# Shaping a minibinder against ribonuclease Sa

The target is guanyl-specific ribonuclease Sa, a bacterial enzyme that cuts RNA after guanine.

Target sequence: MLAAGALAVTPGWARGPAIQDVGSVALAELPSEAQTTDRLIRAGGPFPYPKDGTVFGNRERLLPIKPRGHYREYTVKTPGARDRGARRIVCGGRPPTRPETCFYTGDHYASFRRIVY

Its site is made mostly of loops, including Tyr49 to Lys51, Arg59 and Glu60, Ala81 to Arg87, and Gly106 to Ala110, with Arg88 on a strand. The binder has 81 residues and faces these loops with four strands.

Starting binder sequence: MARRRGWEIVEVDGYFYIRINLEGYEDVDLDADDLESLSPELQRFVREVVRRYAPRYLSRRYRNYVEKEGNELLVFFRRRR

Folding the sequences together gives this model.
């Protein structure tokens, strides 16, 4: 019985194709710098880096597919670094100070874990 | 950069990236996000650094991402599928 078992697969834009293995992490288990960034996001800033709060495009579709402008990125400080490093929080939803979901990356957007509060 | 003028390796928590000084390079596109968007001269320099330090990242299994910050270029690596 092969026929009807095949789902009518919706186009990739209608499904979140890459989210099944994102994983999760409690905010309290992240570095203290991530907890600081979370506070700044909820306060609406001020942010220490010019790129903080700008649109994140999700070009590799590692996060749920959403319209452009849904996700914003924020820097998580790397101790001792004089640049932005590779640590980020990416949040989606409106308003930016009360996002629906946030994700942490320690490897410059190569992988994410959903932050659980 | 401690070891050589022009570049250094930044390593934290098992992840690393390469930071490259852009002094002497003109017209670096602020919106570039990959090596192919850079001038041929800068592309050659970046690839030579990667070849010396971490040659496996030149294979087709990896994608490079670049990010400009001030007068420096940051080079990150992601494994592709």
């Amino acid at each position: 019985m092969l026929a009807a078992g095949a789902l009518a697969v919706t186009p990739g834009w209608a499904r979140g194709p890459a989210i099944q293995d994102v994983g999760s992490v409690a905010l309290a288990e992240l570095p203290s710098e991530a907890q600081t960034t979370d506070r700044l996001i909820r306060a609406g800033g001020p942010f220490p880096y010019p790129k903080d709060g700008t649109v994140f495009g999700n070009r590799e579709r590692l996060l749920p597919i959403k319209p452009r402008g849904h996700y914003r990125e924020y820097t998580v400080k790397t101790p001792g670094a004089r640049d932005r490093g590779a640590r980020r929080i990416v949040c989606g939803g409106r308003p930016p100070t009360r996002p629906e979901t946030c994700f942490y990356t320690g490897d410059h957007y190569a992988s994410f874990r959903r932050i659980v509060y | 950069m401690a070891r050589r003028r022009g570049w250094e390796i930044v390593e934290v928590d098992g992840y690393f990236y390469i930071r490259i000084n852009l002094e002497g390079y003109e017209d670096v596109d602020l919106d570039a996000d990959d090596l192919e968007s850079l001038s041929p001269e800068l592309q050659r320099f970046v690839r030579e650094v990667v070849r010396r330090y971490a040659p496996r990242y030149l294979s087709r299994r990896y994608r490079n991402y670049v990010e400009k910050e001030g007068n420096e270029l940051l080079v990150f690596f992601r494994r592709r599928r």

All structures and changes in binding described here are computed by a model, not measured. Each step makes one or more swaps in the parent sequence, the best binder up to that point.

## The strands facing the target's loops

What happens with Y17T/R63G, on the binder's second and third strands?

The pair is predicted to be severely damaging. Binder Tyr17 hydrogen-bonds to target Asp83 and lies against Asp83 and Gly85, while binder Arg63 only grazes target Glu60. The variant cannot be placed reliably. Losing the tyrosine's reach is the likelier cause, though neither swap is isolated.

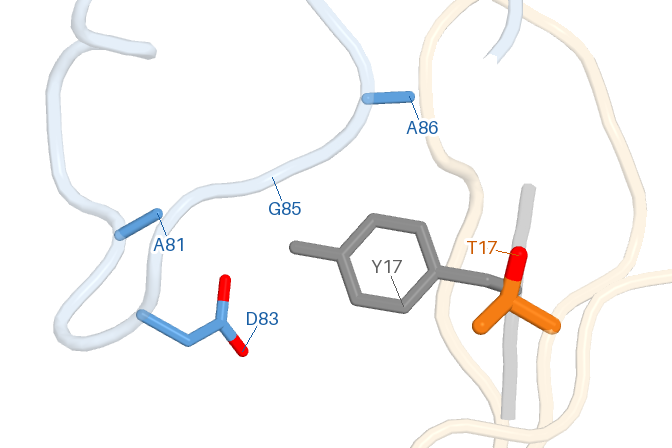
Y17T is laid onto the parent's pose near target Asp83 and Gly85, with the old side chain gray, the new one orange and target residues blue. Throughout, dashed lines are the polar contacts of just the one model drawn; some don't hold up in repeat predictions, and the text doesn't count them.

How does the second strand take Y15F/Y17Q/R19H?

Heavy damage is predicted. In the parent sequence, Tyr15 and Tyr17 hydrogen-bond to the target's Asp107 backbone and Asp83 respectively, and Arg19 forms a salt bridge with that same Asp83. The swaps could disturb all these polar links, but the variant's position is too uncertain to tell.

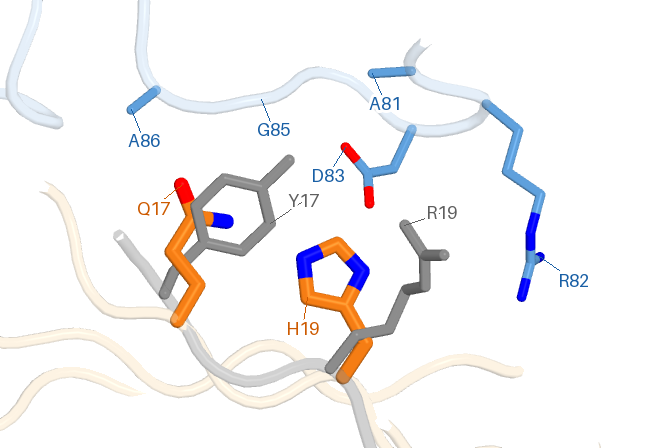
Y17Q and R19H are laid onto the parent's pose beside target Arg82, Asp83 and Gly85.

What follows from E67T/E72D, on the third and fourth strands?

This step is predicted to be very damaging. Binder Glu67 pairs with target Arg84 and Arg88 and hydrogen-bonds to His108, while binder Glu72 pairs with target Arg82. No dependable complex emerges, so the lost charge at 67, the shorter reach at 72 or both could be responsible.

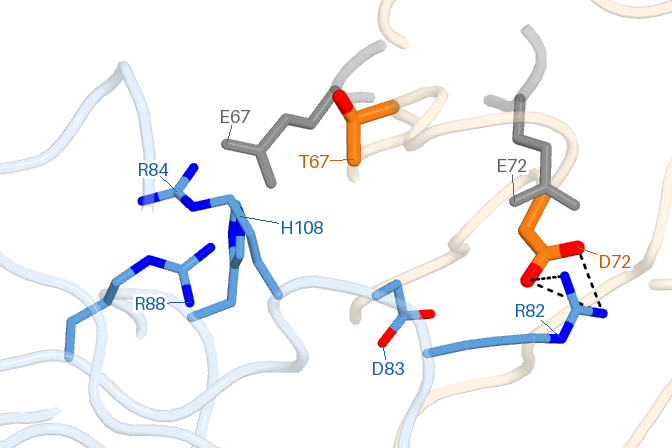
E67T and E72D appear with target Arg82, Arg84, Arg88 and His108.

How does Y15I/D33L/F76Y, spread over two strands and a loop, fare?

The combination is predicted to be damaging. Binder Tyr15 rests against target Ala86 and Asp107, binder Asp33 pairs with target Arg59, and binder Phe76 covers target Gly85, Ala86 and His108. Leucine cannot keep the salt bridge, but without a trustworthy placement or separate swaps the cause stays open.

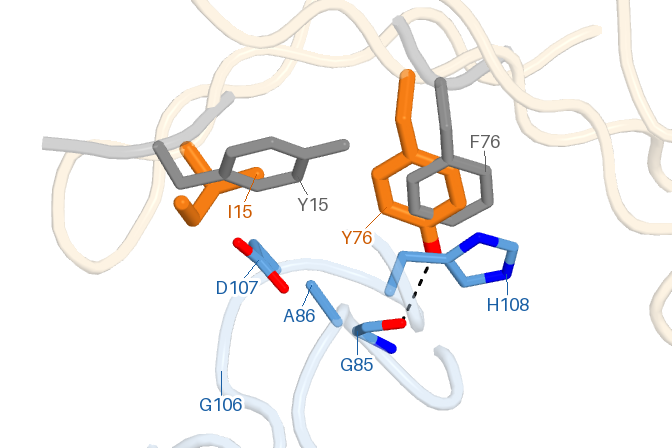
F76Y and Y15I are shown near target Ala86, Asp107 and His108.

What does F76L do alone on the fourth strand?

It is predicted to be damaging. The binder's phenylalanine lies against target Gly85, Ala86 and His108, whereas the leucine variant has no well-defined placement. A flat ring probably suits this patch better than a branched aliphatic chain.

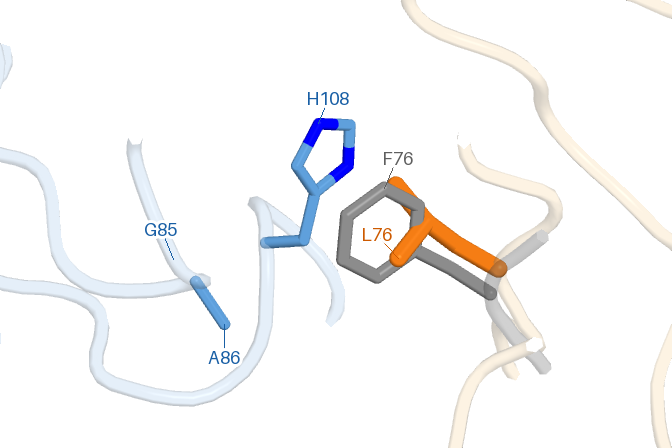
F76L is shown beside target Gly85, Ala86 and His108.

What is the effect of N64L on the third strand?

The swap is predicted to be advantageous, and Leu64 joins the parent sequence. Neither side chain touches the target consistently. Elsewhere, binder Glu67 settles against target His108, and binder Tyr15 loses its hydrogen bond to the backbone of target Asp107. These contacts do not clearly explain the gain, though leucine may favor the strand's shape more than asparagine does.

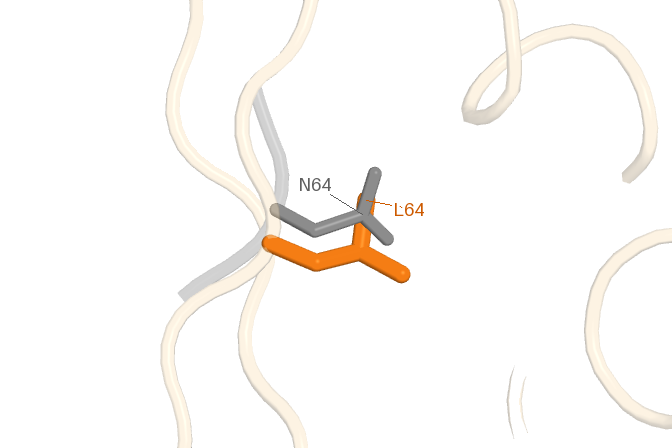
N64L is shown with no target residue close enough to draw.

## Around target Asp83 and His108

How does the charge reversal R19E play out on the second strand?

It is predicted to be highly damaging. Binder Arg19 lies against the like-charged target Arg82 but forms a salt bridge with target Asp83. The glutamate variant finds no reliable position, suggesting that pairing with Asp83 matters more than relieving repulsion from Arg82.

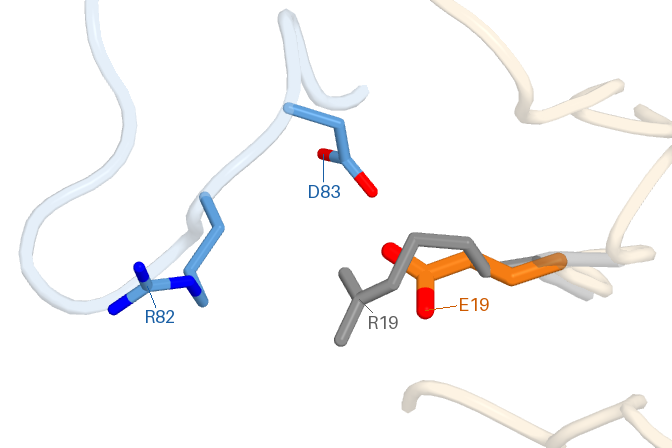
R19E appears next to target Arg82 and Asp83.

What comes of F45R/E69D/F76H, in the helix and the third and fourth strands?

Together they are predicted to be advantageous, and all three are carried forward. Binder position 45 makes no lasting target contact before or after. Binder Asp69, like the glutamate, touches target Asp83 and Arg84 and hydrogen-bonds to the Arg84 backbone, although its charge lies close to that of Asp83. Binder His76 keeps target His108 but gives up Gly85 and Ala86. Meanwhile binder Leu30 gains target Pro50, and binder Glu67 shifts its packing from target His108 to Arg84. This step alone cannot assign the credit.

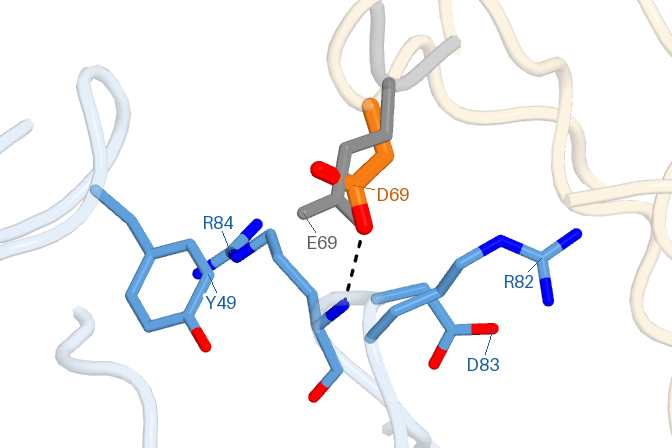
E69D is shown among target Tyr49, Arg82, Asp83 and Arg84.

What if D69E restores the longer acid?

The reversal is predicted to be damaging. Glutamate makes the same contacts with target Asp83 and Arg84, but packing is lost between binder Arg19 and target Asp83 and between binder Leu30 and target Pro50. This isolates a predicted benefit of Asp69, perhaps because the shorter acid lets the binder sit closer.

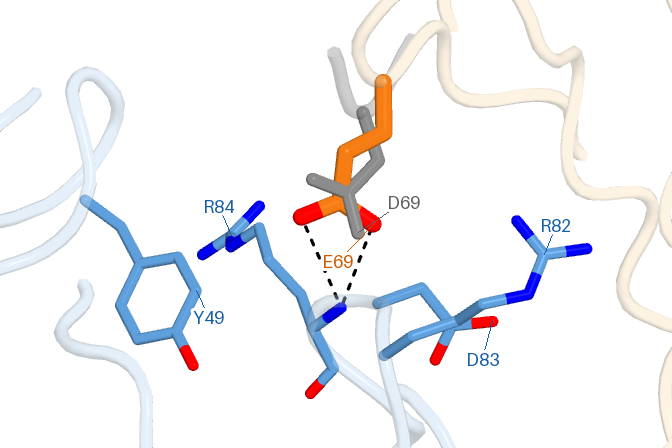
D69E is drawn with target Tyr49, Arg82, Asp83 and Arg84.

How does R19H fare by itself?

The prediction is that it is severely damaging. Binder His19 still touches target Asp83, but a hydrogen bond replaces the salt bridge and the contact with target Arg82 disappears. Binder Tyr17 also leaves target Gly85. As with the glutamate, the likely problem is the absence of a long, positive side chain.

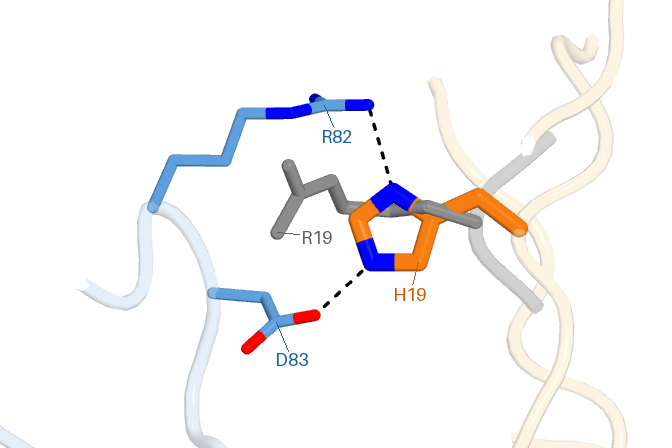
R19H is shown beside target Arg82 and Asp83.

What about R19E/L74Q, on the second and fourth strands?

This pair is predicted to be strongly damaging. Binder Glu19 puts a negative charge beside target Asp83, where arginine offered a salt bridge. Binder Gln74 hydrogen-bonds to Asp83 in place of leucine's packing, and binder Leu30 loses target Pro50. The new bond apparently cannot offset the charge reversal, though the effect of L74Q alone is unknown.

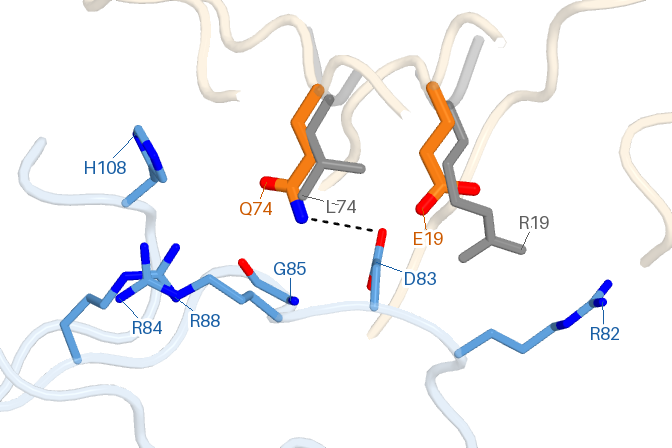
R19E and L74Q appear with target Arg82, Asp83, Arg84 and their neighbors.

What does H76T do on the fourth strand?

It is predicted to be very damaging. Binder Thr76 stays against target His108 and adds a hydrogen bond to it, while binder Asp34 gains a salt bridge with target Arg59. However, binder Tyr17 loses its packing against target Asp83 and Gly85. Taken with F76L, this suggests that a ring at 76 supports the surrounding fit in a way extra polar links do not replace.

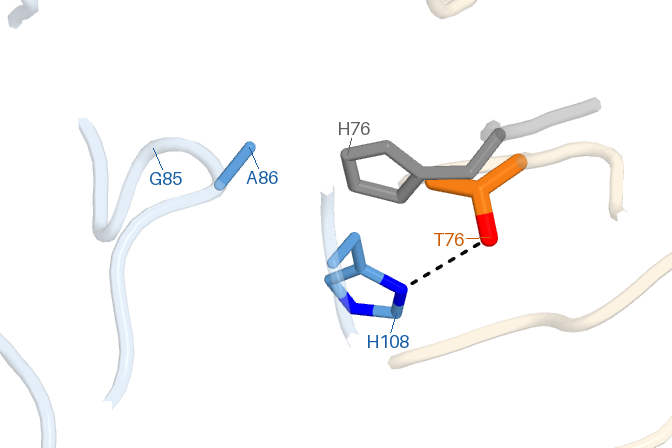
H76T is drawn near target Gly85, Ala86 and His108.

How does the binder respond to Y15R/D33E/L74N?

These swaps are predicted to be highly damaging. Beforehand, binder Tyr15 meets target Ala86 and Asp107, binder Asp33 pairs with target Arg59, and binder Leu74 touches target Asp83. The variant's placement is unresolved. Making the packing residues more polar may be costly, but no single swap can be blamed.

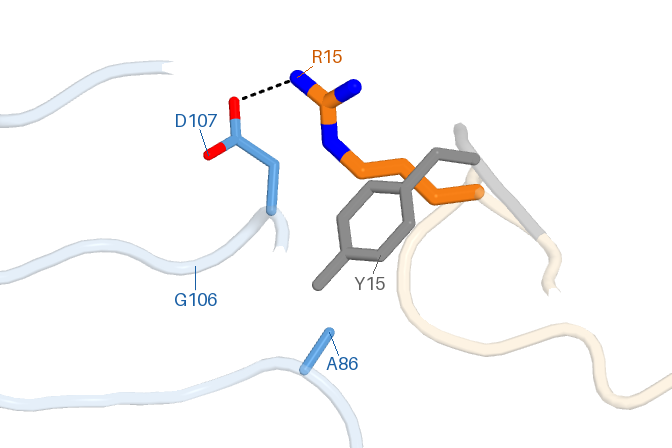
Y15R is shown with target Ala86, Gly106 and Asp107.

## The third strand and target Arg84

What results from shortening an acid with E67D?

The swap is predicted to be advantageous and enters the parent sequence. Binder Asp67 keeps the salt bridges to target Arg84 and Arg88 while dropping the hydrogen bond to His108. Binder Asp34 now pairs with target Arg59, and binder His76 reaches target Ala86. Keeping the charge on a shorter chain may let other parts of the interface settle.

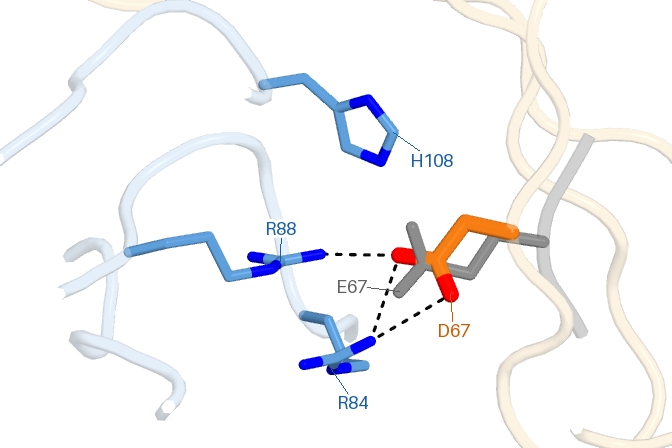
E67D appears with target Arg84, Arg88 and His108.

What happens when D69N turns an acid into an amide?

Severe damage is predicted. Binder Asn69 retains the packing against target Asp83 and Arg84 and the bond to the Arg84 backbone, and it removes the like-charge pairing with Asp83. Binder Leu30 loses target Pro50, which hardly explains so large a drop. The negative charge may be valuable near the target's Arg82 and Arg84 even without a salt bridge.

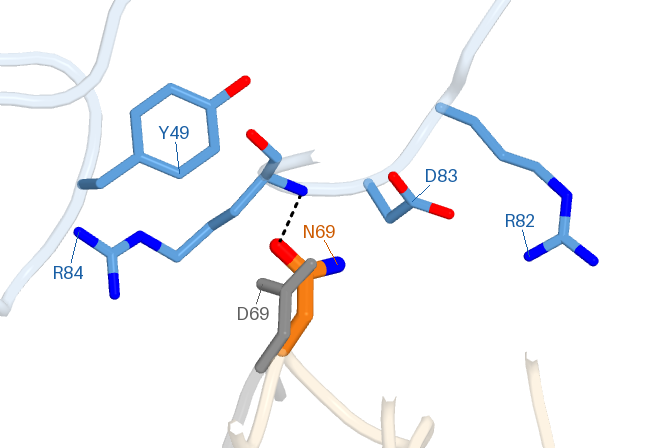
D69N is shown among target Tyr49, Arg82, Asp83 and Arg84.

How does D69F/R81I, on the third strand and at the binder's C-terminus, turn out?

It is predicted to be strongly damaging. Binder Phe69 spreads over target Tyr49, Arg82, Asp83 and Arg84, and binder Ile81 newly touches target Glu60. Yet the bond to the target's Arg84 backbone is gone, binder Leu30 leaves target Pro50 and Lys51, and binder Arg19 loses its packing with target Asp83. This fits a preference for a small acid at 69, although R81I may contribute.

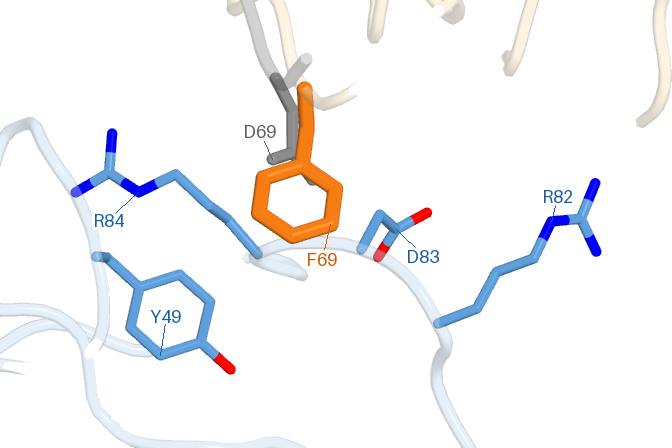
D69F is drawn beside target Tyr49, Arg82, Asp83 and Arg84.

## The patch at target Ala86 and Asp107

What does Y15I/H76F do on the second and fourth strands?

The pair is predicted to be advantageous, and both swaps are kept. Binder Ile15 touches target Ala86 and Asp107, where the parent's tyrosine reaches only Asp107. Binder Phe76 meets target Ala86 and His108, as histidine does. Binder Asp67 gains a hydrogen bond to target His108, while binder Tyr17 and Arg19 lose packing with target Gly85 and Asp83 respectively. More hydrophobic cover over Ala86 may help, but neither swap is isolated. Y15I also belongs to an earlier set predicted to be damaging, so a group's outcome need not apply to each member.

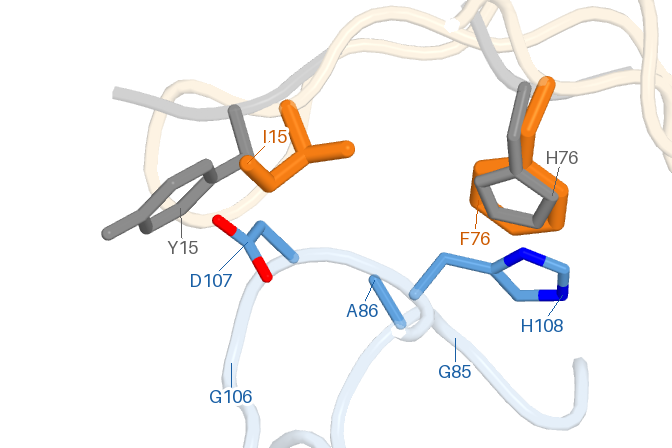
Y15I and H76F appear with target Ala86, Asp107 and His108.

## The whole interface

The best design carries Y15I/F45R/N64L/E67D/E69D, with Phe76 restored, and is predicted to bind far better than the starting sequence.

Final binder sequence: MARRRGWEIVEVDGIFYIRINLEGYEDVDLDADDLESLSPELQRRVREVVRRYAPRYLSRRYRLYVDKDGNELLVFFRRRR

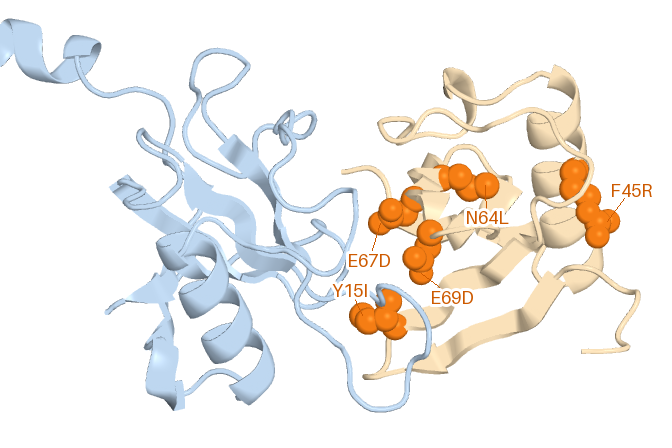
The final complex shows the target in pale blue and the binder in pale orange, with side chains that differ from the start as orange spheres.

The predictions favor a binder built around the target's stretch from Arg82 to Arg88. Target Asp83 is best met by a long, positive Arg19 on the binder, alongside Tyr17 and Leu74, although those two are changed only in combinations. Target Arg84 and Arg88 suit short acids, with binder Asp67 making salt bridges and binder Asp69 bonding to the Arg84 backbone. Over target Ala86, Asp107 and His108, the favored arrangement is a ring at binder position 76, with phenylalanine doing best when paired with Ile15.

Polar contacts complete the modelled rim, though none is tested alone. Binder Glu8 and Glu72 meet target Arg82, binder Asp13 meets target Arg87, binder Asp33 and Asp34 meet target Arg59, and binder Tyr65 and Arg78 meet target Glu60.

On the binder, the predictions argue against glutamate or histidine at 19, a longer or uncharged residue at 69, and leucine or threonine at 76, even where the swap adds a hydrogen bond or removes an apparent charge clash.